# Reading replacements in an antibody against a sulfur carrier protein

The target is the molybdopterin synthase sulfur carrier subunit.

Target sequence: MTILLFGITKDIIGSATLKLNTSDEKELQIRTVGELKNYLGEHYPKLNTLSSLAVAVNSTFAENESLVNEKDEIALIPPVSGG

Starting antibody Fv, numbered sequentially along each chain: VH: EVQLVESGGGLVQPGGSLRLSCAASGFTFDGTLINWVRQAPGKGLEWVGEILTFPGYVTTHYAESVKGRFTISRDDSKNSLYLQMNSLKTEDTAVYYCAREPAFRSLLKNGDYRITPWGQGTTVTVSS VL: DIVMTQTPLSLSVTPGQPASISCKSSQSLTSENTETLLNWVLQKPGQSPQRLIYEVSNRASGVPDRFSGSGSGTDFTLKISRVEAEDVGVYYCMQQNVTPTFGQGTKLEIK

Modelled complex:
């Protein structure tokens, strides 16, 4: 699973991309956008300081209940700069 | 044809303000990443900032050298982006380009994002 | 910030001969957990920059196959198998793994 990082999320995570190994026991089975956001907030606590964090799946905004698959392109979309 | 055209450059005194435009034709900005890049006279390229847009949503990021002084925004009615430059310094003197980057690999299957040229550039001169 | 260092800074080549440009990053751009977002950009005289190579080795659409990119870690190379007159200009490497940064540029001229 590949996460695309933009704006301040790129600074927080330290890269424009992040690959997650969903088959590793240390990485939870991530089935939804909400589960992904929880996992990332646990591993990158600074994400929790953002006023919002939207997620796009394959270039379309997704809700927390939306499913994610291994081949999906997932983007973290932080608030407009300064937020 | 897919094009980006920058405009709004000119001569301005230090401490002044200027607004650059980046107009798109042949595509809309939704789901695209647009970079502003500048080139000082006789120097190399320097990244200035980025904007990623979706319907009703936008995110921006800036180089430390311009953070707090420059703002990138979108005008949906004109299919244009703006670079608002405030508190200009002589070191901001450059040609300014906007350039489209593919934000998603799924869009690369269309083939069009990789061939989009950078804009022609617009010149900003900050001088007393 | 990741510093990108190009060598040579200037290159003079006889038409039809090969050319090679080196780009070295201050940190590895290769990781198990990230993509390697190393690009090559050409700025022809009097023109705006254009992308030649993305993700180390992929040619942008319309770029002739005489251009090739390679490398990993901190060391990357752009090769032109046979230089033509239209290849003159300044070549930049650029990384986008983090805050984007460019090399100083390599000016390619024809002898």
């Amino acid at each position: 699973m590949t996460i695309l990082l933009f704006g301040i999320t790129k600074d927080i995570i330290g890269s424009a991309t992040l690959k997650l190994n969903t088959s590793d026991e240390k990485e939870l089975q991530i089935r939804t956008v909400g589960e992904l956001k929880n996992y990332l907030g646990e591993h990158y606590p600074k994400l929790n300081t953002l006023s919002s964090l939207a997620v796009a799946v394959n270039s379309t905004f997704a809700e927390n209940e939306s499913l994610v698959n291994e081949k999906d392109e997932i983007a973290l979309i932080p608030p407009v700069s300064g937020g | 044809e897919v094009q980006l055209v920058e405009s709004g450059g000119g001569l301005v005194q230090p401490g002044g303000s200027l607004r650059l435009s980046c107009a798109a034709s042949g595509f809309t900005f939704d789901g695209t990443l647009i970079n502003w890049v500048r080139q000082a006279p006789g120097k190399g390229l320097e990244w200035v900032g980025e904007i990623l847009t979706f319907p009703g949503y936008v995110t921006t990021h800036y180089a430390e050298s311009v953070k707090g002084r420059f703002t990138i925004s979108r005008d949906d009615s004109k299919n244009s982006l703006y670079l608002q430059m405030n508190s200009l310094k002589t070191e901001d003197t450059a040609v300014y380009y906007c350039a489209r980057e593919p934000a998603f690999r799924s869009l690369l299957k269309n083939g069009d994002y990789r061939i989009t040229p950078w804009g022609q550039g617009t010149t900003v001169t900050v001088s007393s | 910030d990741i510093v990108m260092t190009q060598t040579p800074l200037s290159l003079s080549v006889t038409p039809g001969q090969p050319a090679s440009i080196s780009c070295k990053s201050s940190q590895s751009l290769t990781s198990e957990n990230t993509e390697t977002l190393l690009n090559w950009v050409l700025q022809k005289p009097g023109q705006s920059p254009q992308r030649l190579i993305y993700e180390v080795s992929n040619r942008a659409s319309g770029v002739p196959d005489r251009f090739s990119g390679s490398g990993s870690g901190t060391d990357f190379t752009l090769k032109i198998s046979r230089v033509e007159a239209e290849d003159v200009g300044v070549y930049y490497c650029m990384q986008q793994n983090v805050t984007p940064t460019f090399g100083q540029g390599t000016k390619l001229e024809i002898k």

The structures here are computed rather than measured, so read every effect on binding as a prediction.

## Round 1: L to Q at light position 37

Problem: Light L37, in CDR-L1, grazes target A16 and T17. Compare its Q variant with the starting design: which is predicted to bind more tightly?

Solution: The starting design, which remains the working design. Q37 grazes only A16. Elsewhere, light N33 and V98 gain contact with target K19 and G14, and the light T99 backbone hydrogen-bonds to target D11. These gains do not explain the decline; perhaps leucine supports the loop better.

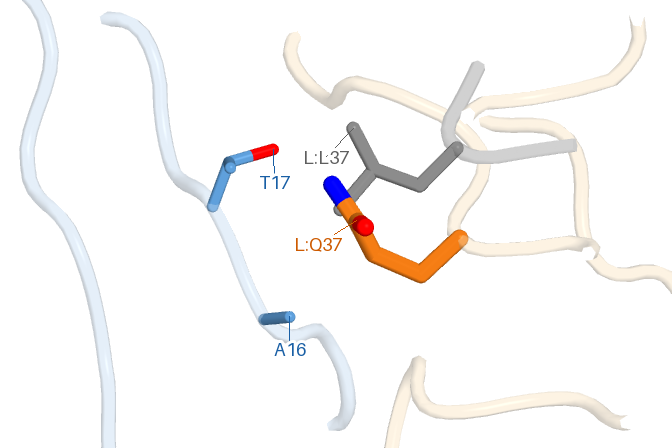
L to Q at light position 37, with the old side chain gray, the new one orange, and target A16 and T17 blue. Each close-up shows one of several predicted models, with close polar atoms joined by dashes; a bond that most other predictions lack is treated as absent in the text.

## Round 2: E to L at heavy position 50

Problem: Heavy E50, in CDR-H2, forms a salt bridge with target K10. Is predicted binding worse or better with L?

Solution: Worse, so E50 stays. The variant cannot be placed reliably on the target. Leucine has no charge to pair with lysine, making the lost bridge a likely cause.

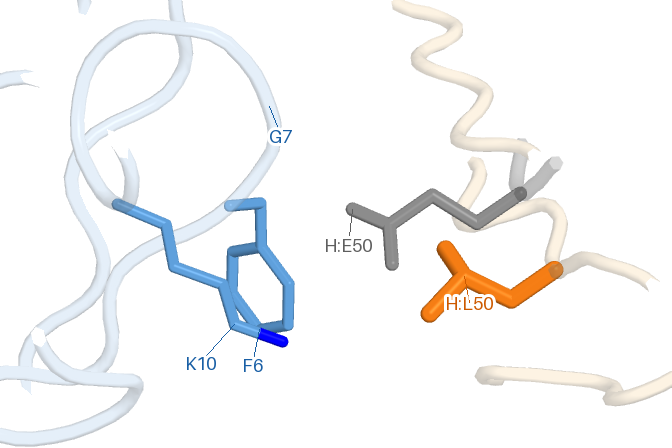
E to L at heavy position 50, with target F6, G7 and K10.

## Round 3: L to Y at heavy position 52

Problem: Heavy L52, in CDR-H2, rests against target F6. Is Y favourable or unfavourable for modelled binding?

Solution: Neither; it looks neutral, and L52 stays. Tyrosine keeps F6 and reaches target I77, while heavy F54 gains target T60. Leucine may already cover this hydrophobic spot adequately.

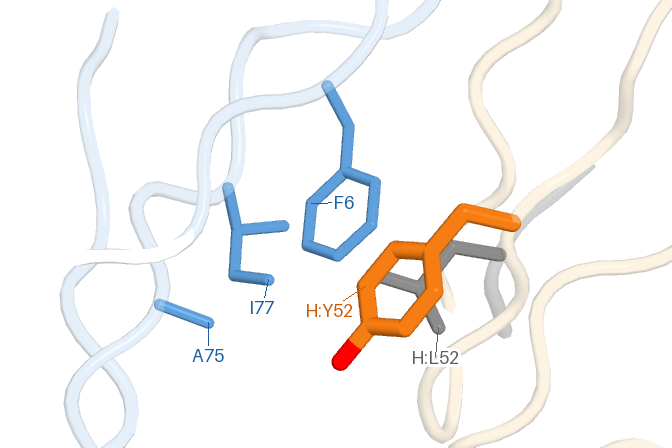
L to Y at heavy position 52, with target F6, A75 and I77.

## Round 4: V to K at light position 98

Problem: Light V98, in CDR-L3, brushes target G14 and S15. Which is expected to bind more tightly, the K variant or the working design?

Solution: Neither; they look equivalent, so V98 remains. Lysine brushes only G14, and its charge apparently finds no partner.

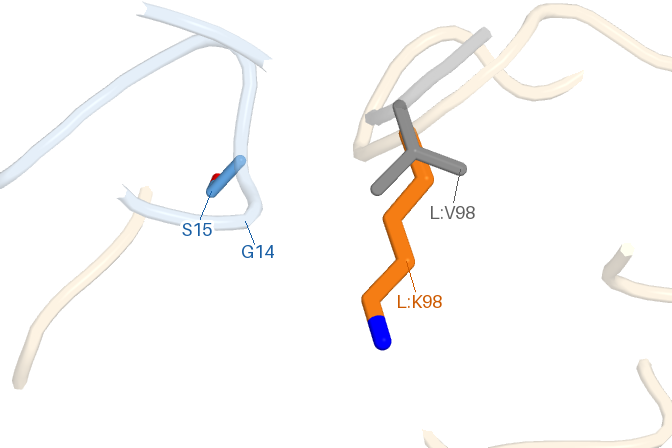
V to K at light position 98, with target G14 and S15.

## Round 5: E to Q at light position 32

Problem: Light E32, in CDR-L1, makes marginal contact with target K19. Does Q make computed binding worse or better?

Solution: Neither, and E32 is retained. Glutamine makes the same marginal contact without a charge, suggesting that attraction to K19 contributes little from here.

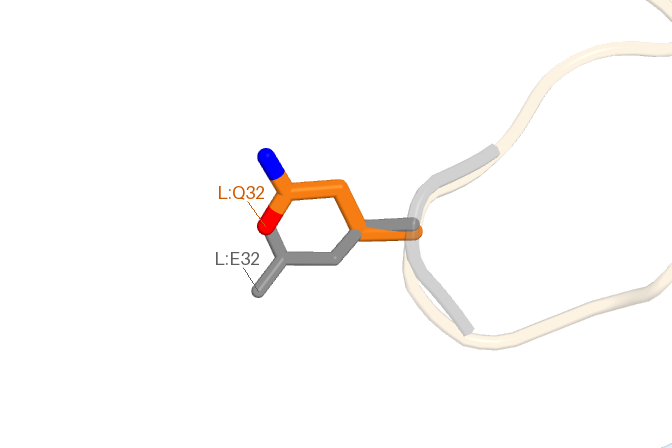
E to Q at light position 32, with no target residue close enough to draw.

## Round 6: L to V at heavy position 52

Problem: Heavy L52 lies against target F6. Is shortening it to V favourable or unfavourable for predicted binding?

Solution: It looks neutral, and leucine stays. Valine still meets F6. With L, Y and V faring alike, this position seems to accept hydrophobic contact from side chains of quite different sizes.

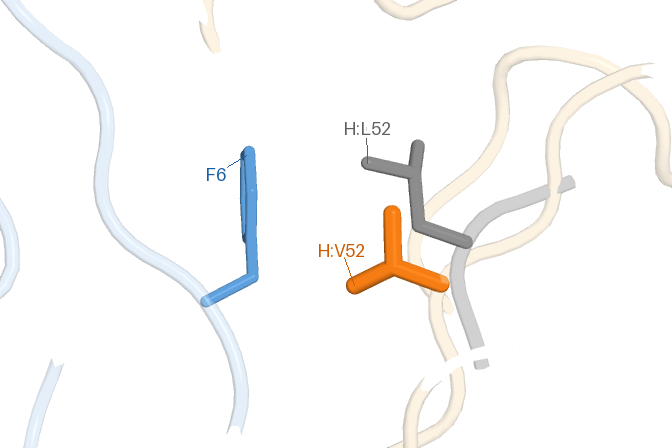
L to V at heavy position 52, with target F6.

## Round 7: E to L at light position 35

Problem: Light E35, in CDR-L1, lies against target T17 and K19, with a backbone hydrogen bond to T17 and a salt bridge to K19. Compare the L variant with the working design: which is predicted to bind more tightly?

Solution: The L variant, which becomes the working design. The salt bridge goes, but the packing and backbone bond survive. Leucine may suit the threonine methyl group and the lysine's hydrocarbon stem, and a salt bridge can be worth little when water competes for both charges.

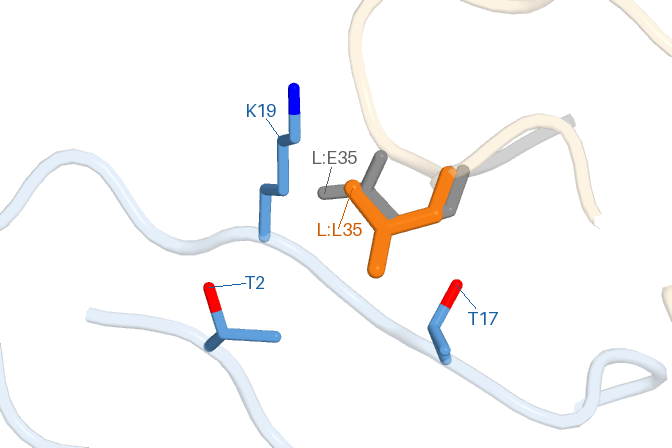
E to L at light position 35, with target T2, T17 and K19.

## Round 8: E to W at heavy position 50

Problem: Heavy E50 pairs its charge with target K10. Is modelled binding worse or better with W?

Solution: Far worse, so E50 is kept. No dependable binding arrangement emerges. Like leucine, tryptophan removes the charge, and its bulk may also crowd the interface.

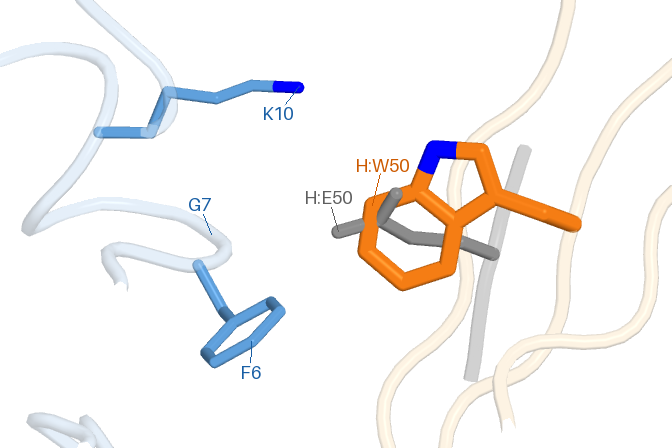
E to W at heavy position 50, with target F6, G7 and K10.

## Round 9: P to E at heavy position 55

Problem: Heavy P55, in CDR-H2, has no consistent contact with the target. Is E favourable or unfavourable for predicted binding?

Solution: Favourable, and the replacement is carried forward. E55 settles against target F61, and heavy L52 gains target I77. The new contacts could help, or removing proline's backbone constraint could let the loop fit better.

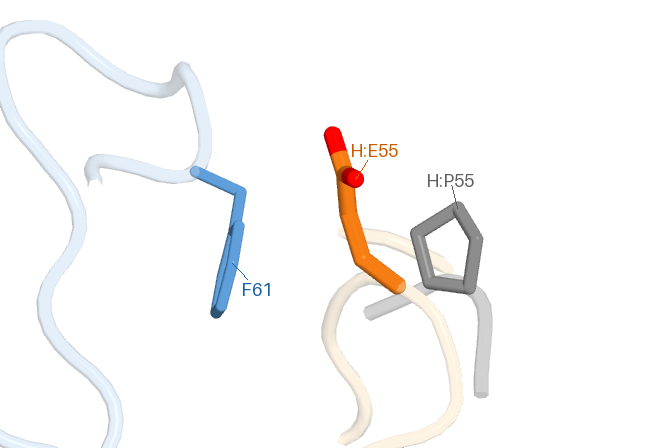
P to E at heavy position 55, with target F61.

## Round 10: N to S at light position 33

Problem: Light N33, in CDR-L1, shares a backbone-to-backbone hydrogen bond with target K19. Which has tighter computed binding, the S variant or the working design?

Solution: They look equivalent, and N33 stays. Serine preserves the bond, which uses no side-chain atoms; that probably explains the tolerance.

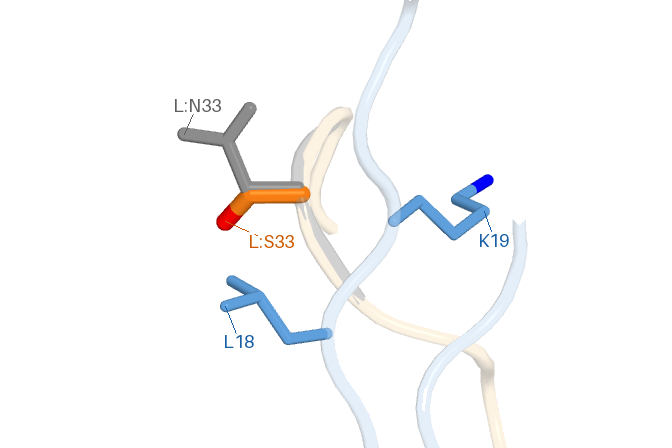
N to S at light position 33, with target L18 and K19.

## Round 11: Q to T at light position 96

Problem: Light Q96, in CDR-L3, only skims target A16. Is predicted binding worse or better with T?

Solution: Essentially unchanged, so Q96 remains. Threonine skims A16 too, and neither polar side chain seems to contribute much.

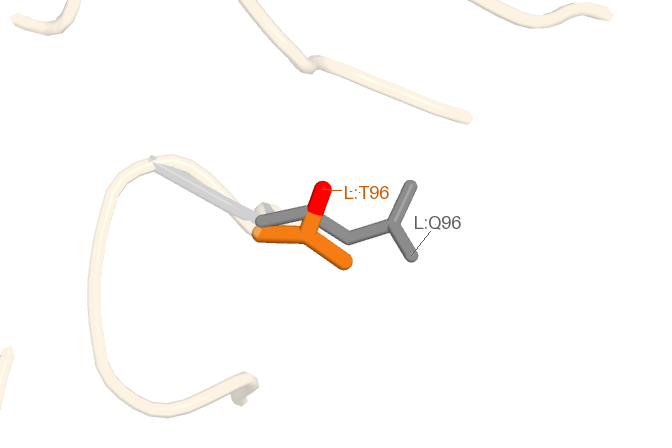
Q to T at light position 96, with no target residue near enough to show.

## Round 12: E to W at light position 32

Problem: Light E32 just reaches target K19. Is the much larger W favourable or unfavourable for modelled binding?

Solution: Neither, and E32 stays. Tryptophan makes the same faint contact. An acid, an amide and an aromatic ring all fare alike, as one might expect at the rim of an interface.

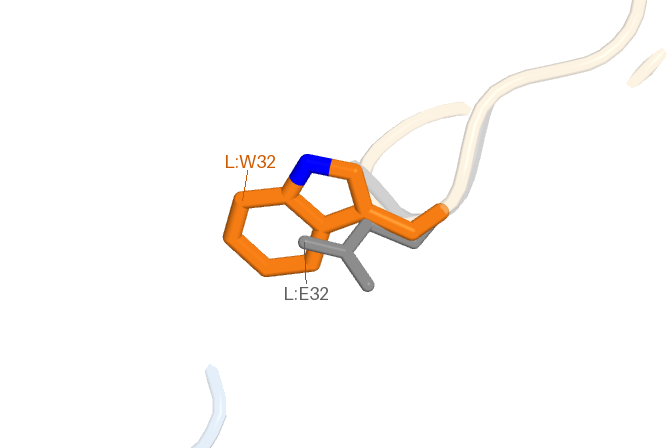
E to W at light position 32, with no target residue within drawing range.

## Round 13: F to R at heavy position 104

Problem: Heavy F104, in CDR-H3, presses against target L4 and S59. Compare the R variant with the working design: which is expected to bind more tightly?

Solution: Neither, so F104 is retained. Arginine only grazes target L4 and E73, heavy S106 loses a hydrogen bond to E73, and heavy R105 comes near the like charge of target K10. These changes look costly, and the contacts do not explain the even result.

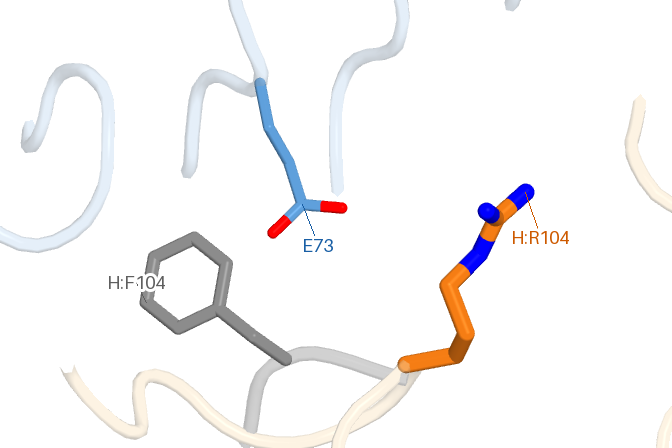
F to R at heavy position 104, with target E73 and the old binder laid onto the new pose.

## Round 14: S to D at light position 31

Problem: Light S31, in CDR-L1, has glancing contact with target K19. Is computed binding worse or better with D?

Solution: About the same, and S31 stays. Aspartate's contact is equally slight, so the added charge is probably too poorly placed to pair with the lysine.

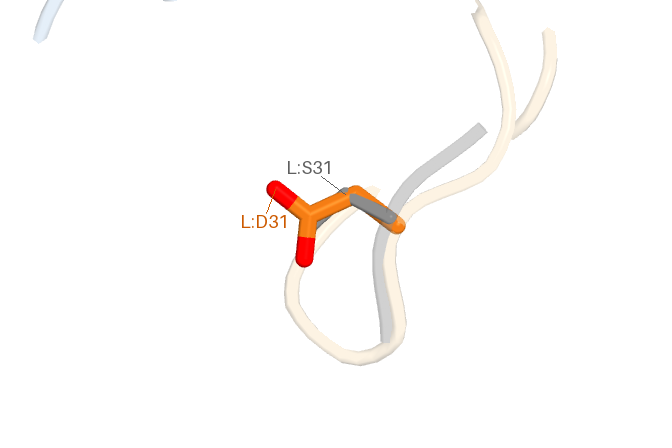
S to D at light position 31, with no target residue close enough to draw.

## Round 15: E to G at heavy position 55

Problem: Heavy E55 leans on target F61. Is G, which removes the side chain, favourable or unfavourable for predicted binding?

Solution: It looks neutral, and the working design keeps E55. Glycine hardly reaches F61 yet does about as well. The gain in round 9 therefore probably owes more to losing proline than to adding glutamate.

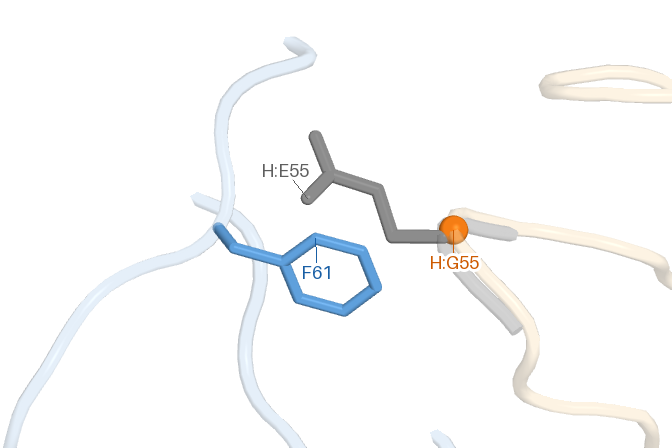
E to G at heavy position 55, with target F61.

## Round 16: T to Y at heavy position 59

Problem: Heavy T59, in CDR-H2, nestles against target I77 and P78 and hydrogen-bonds to the P78 backbone. Which is predicted to bind more tightly, the Y variant or the working design?

Solution: The working design, by a wide margin, so T59 stays. Tyrosine meets target F6 and P78 but loses I77 and the hydrogen bond. Although heavy Y57 gains I77, heavy L33, L52 and V58 lose their respective contacts with target F6, I77 and V80. The large ring probably pushes a closely fitted patch apart.

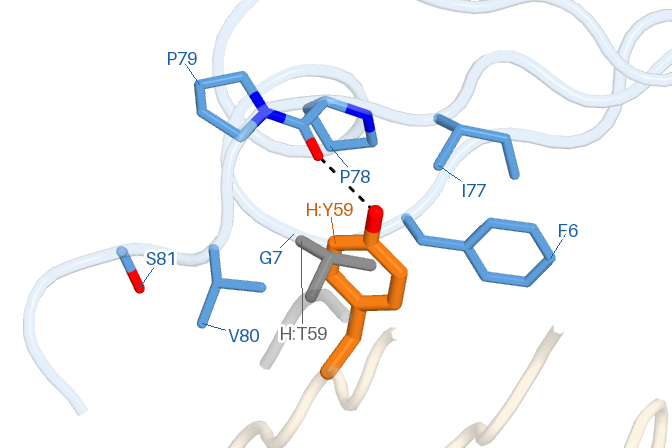
T to Y at heavy position 59, with target residues including F6, I77, P78 and V80.

## Round 17: D to N at heavy position 30

Problem: Heavy D30, in CDR-H1, makes no lasting contact with the target. Is modelled binding worse or better with N?

Solution: Better, and N30 joins the working design. It makes no lasting contact either. In CDR-H3, however, heavy S106 gains hydrogen bonds to the side chain and backbone of target S59, and heavy L107 also meets S59. Heavy E55 loses contact with target F61. Removing the charge may shift the loops indirectly, though the contacts do not show how.

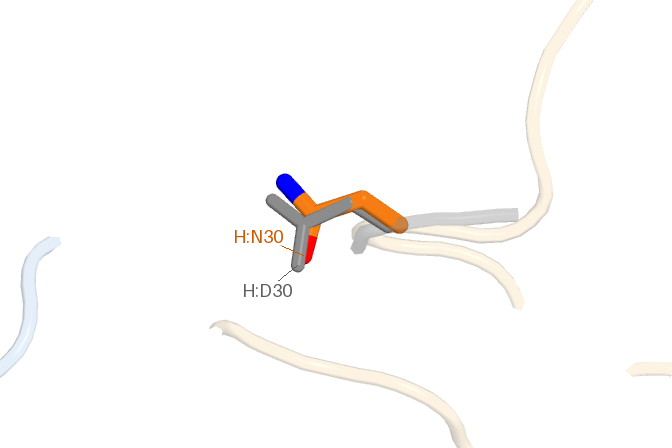
D to N at heavy position 30, with no target residue near enough to show.

## The resulting design

The best design overall combines E to L at light position 35, P to E at heavy position 55 and D to N at heavy position 30. Its predicted binding is far better than the starting design's, with moderate confidence in the modelled interface.

Final sequence: VH: EVQLVESGGGLVQPGGSLRLSCAASGFTFNGTLINWVRQAPGKGLEWVGEILTFEGYVTTHYAESVKGRFTISRDDSKNSLYLQMNSLKTEDTAVYYCAREPAFRSLLKNGDYRITPWGQGTTVTVSS VL: DIVMTQTPLSLSVTPGQPASISCKSSQSLTSENTLTLLNWVLQKPGQSPQRLIYEVSNRASGVPDRFSGSGSGTDFTLKISRVEAEDVGVYYCMQQNVTPTFGQGTKLEIK

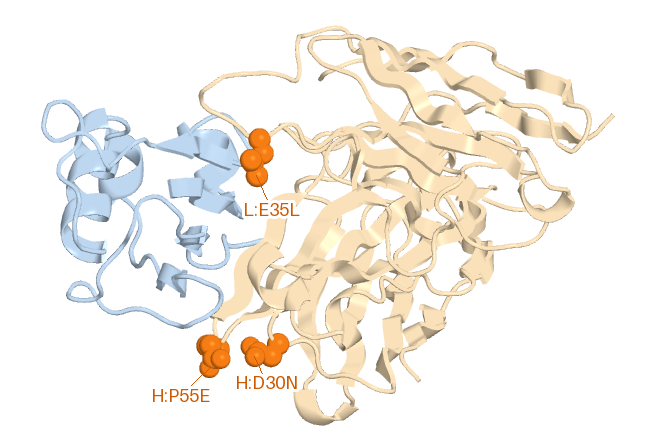
The final complex, with the target pale blue, the binder pale orange and the side chains that differ from the start as orange spheres.

## What this target wants from a binder

The predictions favour hydrophobic cover for target F6, F61, I77 and their neighbours, supplied by heavy L33, L52, F54, Y57 and F104. Heavy position 52 accepts V or Y, and 104 even tolerates R; the others are untested. Polar contacts complete this side, with heavy H61 meeting target D11, heavy R105 meeting target E73, and heavy S106 meeting both E73 and target S59.

The light chain holds target A16, T17 and K19 through backbone hydrogen bonds from its positions 97, 35 and 33. Leucine is preferred to glutamate at light 35, and to glutamine at light 37. The replacements tried at light 31, 32, 33, 96 and 98 change little. Apparently through indirect effects, the predictions also favour N over D at heavy 30 and a residue more flexible than proline at heavy 55.

Above all, they favour an acidic side chain at heavy 50 to pair with target K10, and a small hydrogen-bond donor at heavy 59 beside target P78. The replacements to avoid are hydrophobic residues at heavy 50 and bulky rings at either position.